Client: The target is the head-tail connector protein from Anaerotignum, possibly just one domain of it: MKISDLTIEEVKLFCRAEGEAEEDILFAAIMDAGKQFIQSQTGMSEEEIDTKADLTLAFLMLAADMYENRTYTILTSGKTPNINPAASAIINQYCRIIL

The starting design is a 90-residue minibinder: HSELEAAEAAAIAELLALLRRFKAGPFSIDQAIRVILAMARLASYEDRREFRNDIYDFFLNNPGDKDKFVSIIEHYLRRVEARRRARRAQ

What does the site look like?

Consultant: Binder helices 2 and 3 cover a largely helical target surface, with hydrophobic L13, F14, L57 and M61, acidic E10, D54 and E68, and loop residues including M1, R16 and E18. All structures and outcomes here are computed, so experiments might disagree. Each round edits the incumbent, the best binder so far, and is compared with it.

Client: What happens with D30F and Y45N?

Consultant: The pair is predicted to impair binding severely. Originally, binder D30 in helix 2 hydrogen-bonds to the backbone of target M1, while Y45 in helix 3 hydrogen-bonds to target R16 and rests against E18. Phenylalanine cannot make D30's bond, and asparagine has less reach than tyrosine, but the modelled pose is too uncertain to show what replaces these contacts.

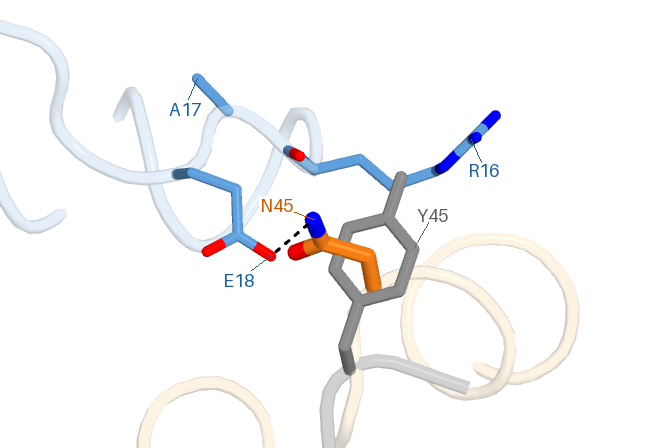
Y45N near target R16, A17 and E18, with the old side chain gray, the new one orange and target residues blue. In every panel, a dashed line is a polar contact in that particular model; only those that persist from model to model count as bonds in the text.

Client: How about I29W with Y45H?

Consultant: That design is predicted to bind worse. In helix 2, W29 keeps isoleucine's contacts with target A53 and D54 and adds L57. H45 still hydrogen-bonds to target R16 but no longer reaches E18. Binder D30 and R49 also lose packing, so the larger ring may fit at its neighbors' expense.

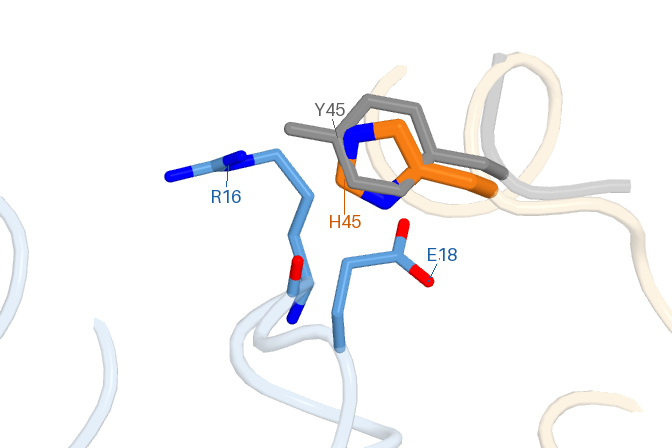
Y45H beside target R16 and E18.

Client: And R34W with I36Y?

Consultant: These helix 2 edits are expected to reduce affinity sharply. Binder R34 lies against target M1, and I36 against target F14. Bulky aromatics might crowd these spots, although no reliable pose emerges to confirm it.

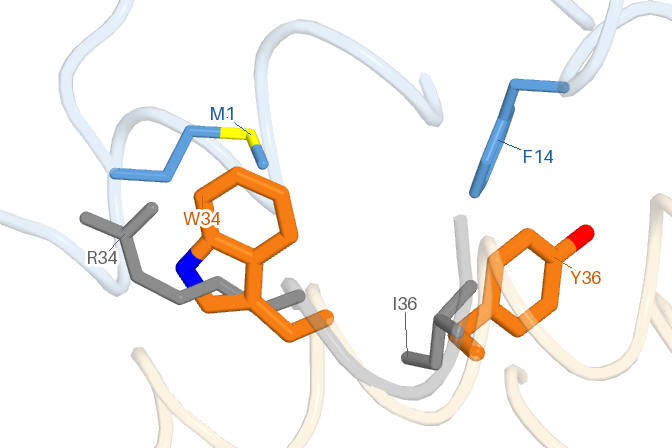
I36Y and R34W with target M1 and F14.

Client: What do I29R and F59M do?

Consultant: Together they are computed to be strongly unfavorable. R29 forms a salt bridge with target D54 but leaves A53. In helix 3, M59 keeps phenylalanine's contact with target L57 and adds M61 and I90, while binder Y56 loses target F14. Disturbed aromatic packing may outweigh the gains.

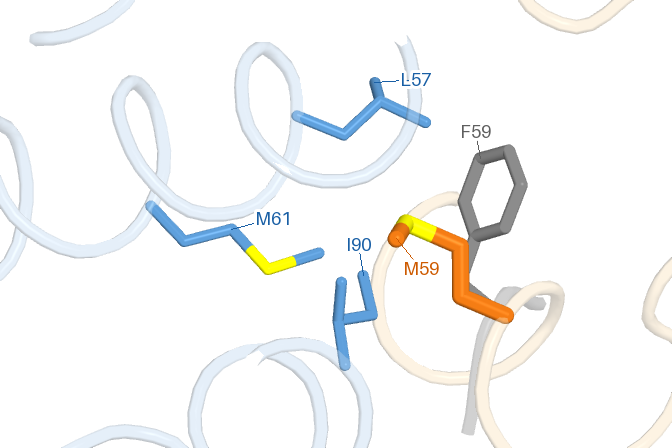
F59M among target L57, M61 and I90.

Client: What about R52Q and Y56I?

Consultant: This helix 3 pair is predicted to be harmful. Binder R52 hydrogen-bonds to the backbone of target F14 and C15 and forms a salt bridge with E68. Shorter, neutral glutamine retains only the F14 interactions. I56 loses the tyrosine's contact with target F14, and binder Y45 loses its hydrogen bond to target R16. Either edit could be responsible.

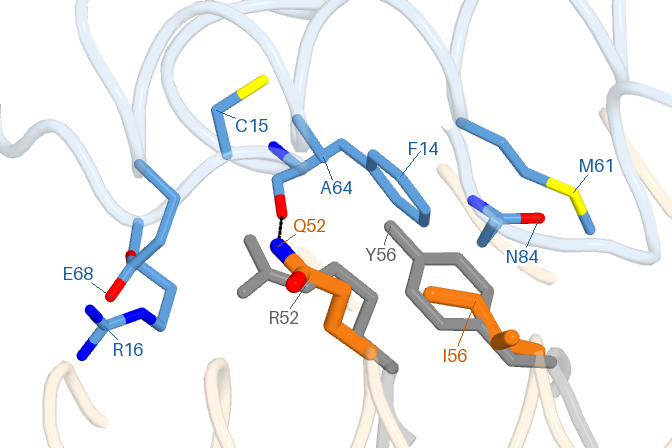
R52Q and Y56I with target residues including F14, C15, M61 and E68.

Client: How do I29T and R49Q fare?

Consultant: They are expected to enhance affinity, and this design becomes the incumbent. T29 keeps target A53 and D54, adds L57, and hydrogen-bonds to D54, which isoleucine cannot do. In helix 3, Q49 replaces a positive charge near target R16 with a hydrogen bond to it. Both look chemically sensible, but their contributions cannot be separated.

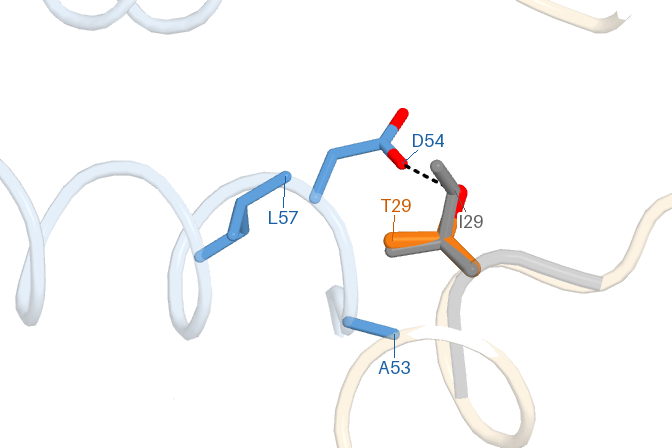
I29T beside target A53, D54 and L57.

Client: What follows from T29V and D30L?

Consultant: The resulting design is predicted to bind far worse. Valine resembles threonine in shape but lacks its hydroxyl, and both the bond to target D54 and the L57 contact disappear. L30 touches target M1 without bonding to its backbone. Removing neighboring polar anchors probably loosens this end of helix 2.

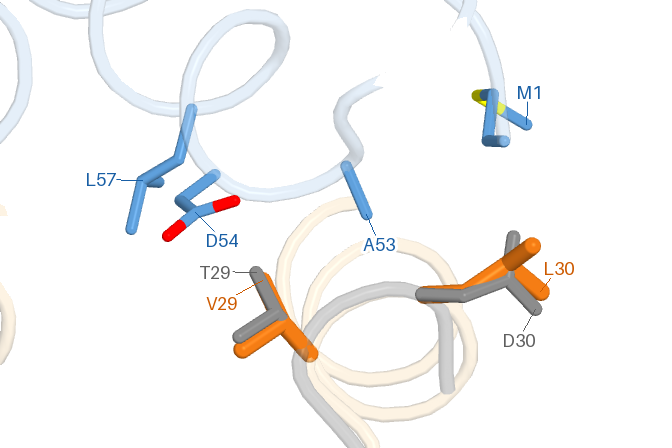
T29V and D30L with target M1, A53, D54 and L57.

Client: And Y45R with Y56F?

Consultant: This combination is computed to be unfavorable. R45 gains a salt bridge with target E18 but gives up the tyrosine's hydrogen bonds and packing with R16. F56 retains target F14, M61 and N84, which points toward position 45 as the problem, though the missing hydroxyl at 56 could matter too.

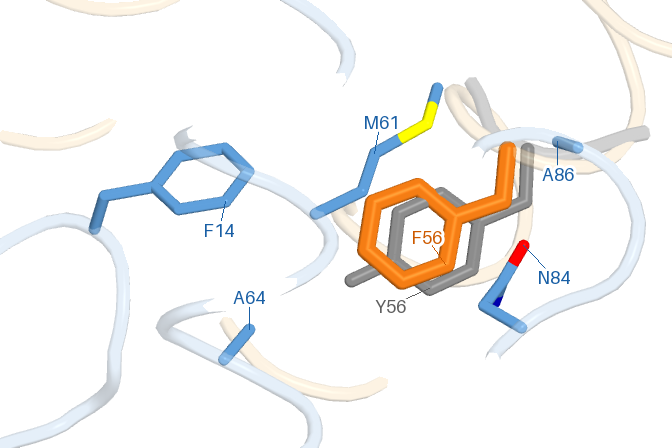
Y56F with target F14, M61, A64, N84 and A86.

Client: What does D30W do alone?

Consultant: It is predicted to impair binding. Tryptophan spreads across target M1, K2, T51, K52 and A53 but loses aspartate's hydrogen bond to the M1 backbone. Binder I33 and R34 also lose M1. The added surface apparently cannot replace that bond and the packing around it.

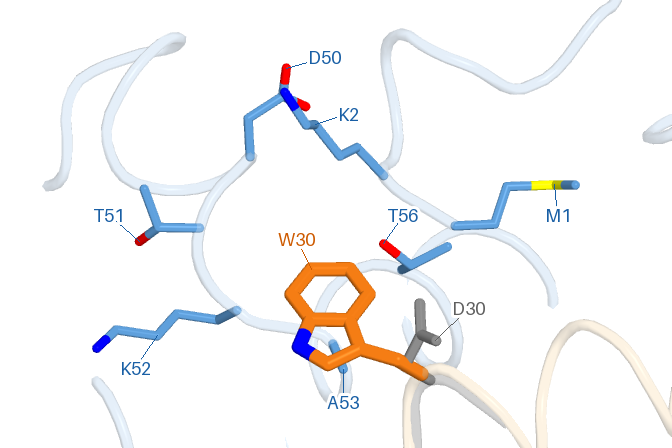
D30W with target residues including M1, K2, T51, K52 and A53.

Client: What about Q49K?

Consultant: The edit is predicted to improve binding, so K49 joins the incumbent. Its own contacts do not explain this: lysine still lies against target R16, but trades glutamine's hydrogen bond for a nearby like charge. Binder R48 gains a salt bridge with target E18 as Y45 leaves it. That might contribute, although the same bridge appears in several losing designs.

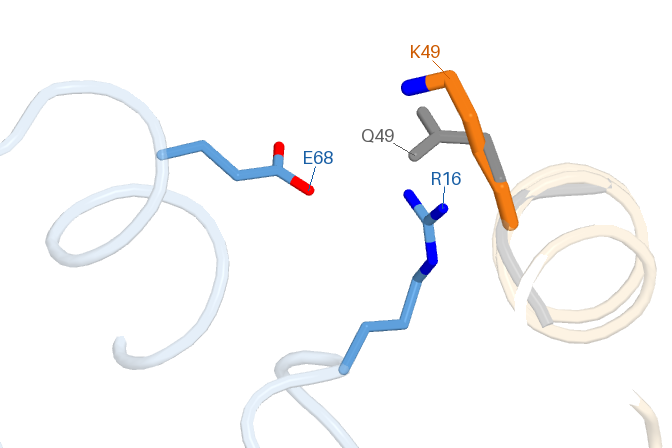
Q49K near target R16 and E68.

Client: How does Y56S compare?

Consultant: It is expected to reduce affinity. Serine hydrogen-bonds to target N84 but abandons the ring's packing against F14 and M61. Binder R41 also loses a salt bridge with target E10. A small polar residue seems a poor cover for this hydrophobic patch.

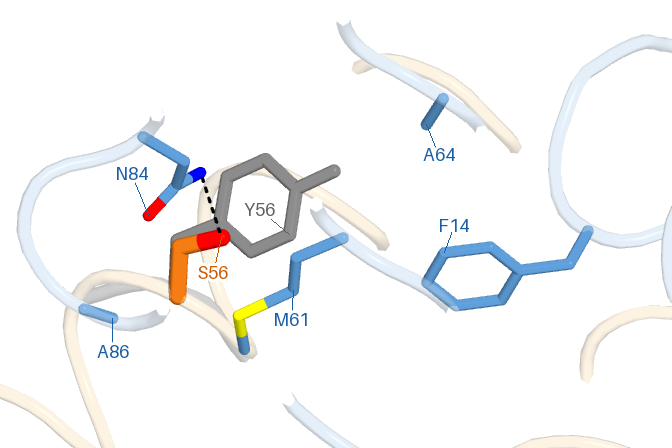
Y56S with target F14, M61, A64, N84 and A86.

Client: And T29Y with D30E?

Consultant: The pair is predicted to be harmless, with no clear gain, so the incumbent stays. Y29 touches target A53, D54 and L57 without threonine's hydrogen bond, while E30 preserves the bond to the target M1 backbone. This suggests that the bond to D54 is dispensable in some settings.

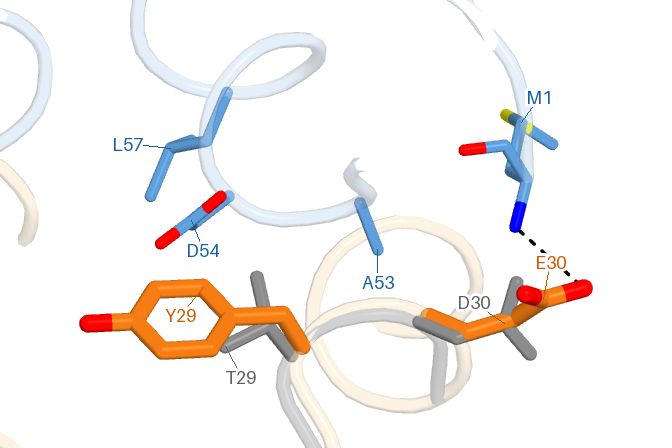
T29Y and D30E with target M1, A53, D54 and L57.

Client: What comes of L37I and R48H?

Consultant: They are computed to be unfavorable. In helix 2, L37 only grazes the target, whereas I37 settles against its M1 and E10. In helix 3, H48 swaps the salt bridge with target E18 for a hydrogen bond to the L13 backbone and contact with F14. Binder A40 loses target L13, and R41 loses its bridge to target E10, possibly offsetting those gains.

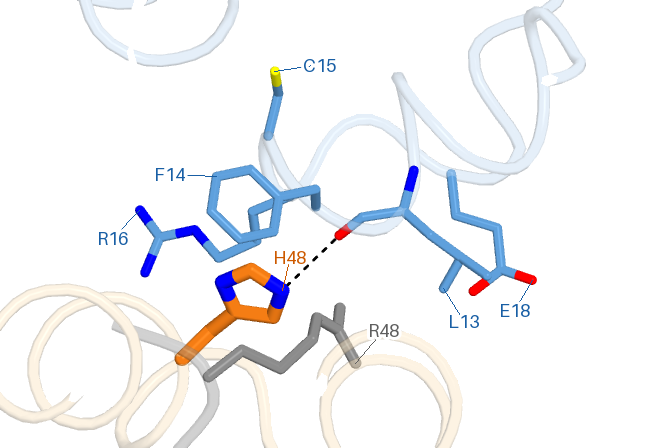
R48H with target L13, F14, C15, R16 and E18.

Client: What about K49D and Y56W?

Consultant: These are predicted to be very harmful. D49 makes a salt bridge with target R16, but also brings negative charge close to target E68. W56 keeps target M61 and N84 yet loses F14, despite its larger ring. Repulsion, poor ring fit or both could be at work.

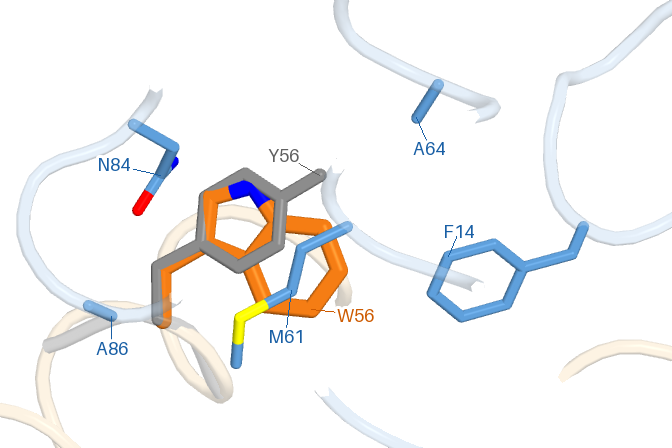
Y56W with target F14, M61, A64, N84 and A86.

Client: And D30S alongside R48H?

Consultant: Predicted binding is about unchanged, and neither edit is kept. S30 maintains the hydrogen bond to the target M1 backbone, so negative charge seems unnecessary there. H48 again exchanges target E18 for the L13 backbone and F14. This hints that L37I causes the earlier setback, unless S30 is compensating for histidine here.

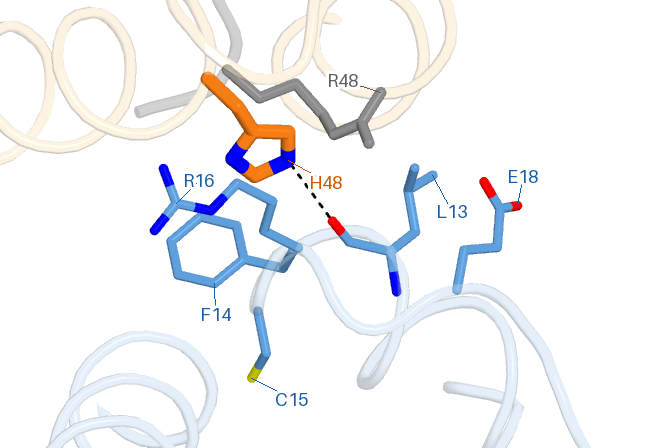
R48H near target L13, F14, R16 and E18.

Client: How do A9D and A40L turn out?

Consultant: This design is predicted to bind better and becomes the incumbent. In helix 2, leucine extends alanine's contact with target L13 to include F14, plausibly filling hydrophobic space. Position 9, in helix 1, has no consistent target contact before or after. L40 is the likelier contributor, but neither edit is tested alone.

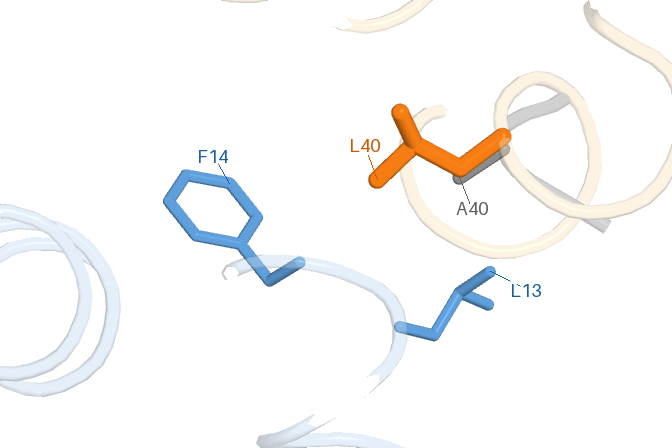
A40L beside target L13 and F14.

Client: What does R41Y do?

Consultant: It is computed to be neutral, so arginine stays. R41, in helix 2, forms a salt bridge with target E10 and lies against L13, whereas tyrosine merely brushes target L13 and E18. That bridge apparently matters little here.

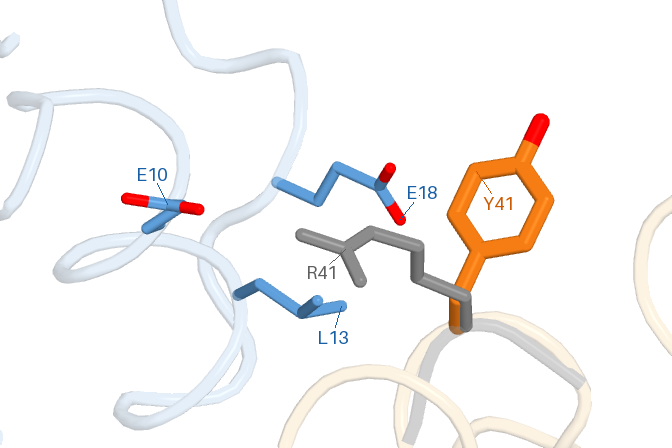
R41Y with target E10, L13 and E18.

Client: Which design is best overall?

Consultant: The incumbent carrying A9D, I29T, A40L and R49K is predicted to bind far better than the start, with a confidently modelled interface. Its sequence is: HSELEAAEDAAIAELLALLRRFKAGPFSTDQAIRVILAMLRLASYEDRKEFRNDIYDFFLNNPGDKDKFVSIIEHYLRRVEARRRARRAQ

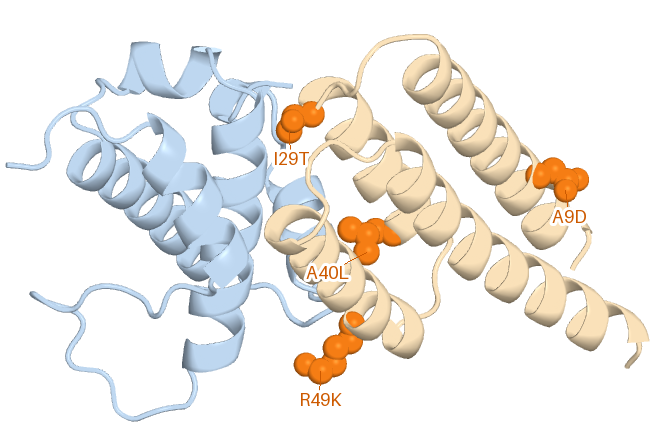
The final complex, with the target pale blue, the binder pale orange and side chains that differ from the start as orange spheres.

Client: So what does this target want from a binder?

Consultant: The predictions favor hydrophobic cover with well-placed polar anchors. Binder I36, L40 and Y56 cover target F14, with L40 also reaching L13 and Y56 reaching M61. Binder I33 and F59 meet target L57, and binder L60 meets target P85 and A86.

At binder position 30, they favor a side chain that hydrogen-bonds to the target M1 backbone, such as aspartate, glutamate or serine. Threonine suits position 29, though tyrosine is tolerated alongside E30. Around target R16, they favor binder Y45 and K49, with R52 reaching the target F14 backbone and E68, although Y45 and R52 are only tested in paired edits. Binder positions 41 and 48 appear more forgiving.

They disfavor large hydrophobic residues at 30, shrinking 56 to serine and, less certainly, aromatics at 34 and 36. They also discourage trading away an existing anchor just to gain a salt bridge or a broader contact surface.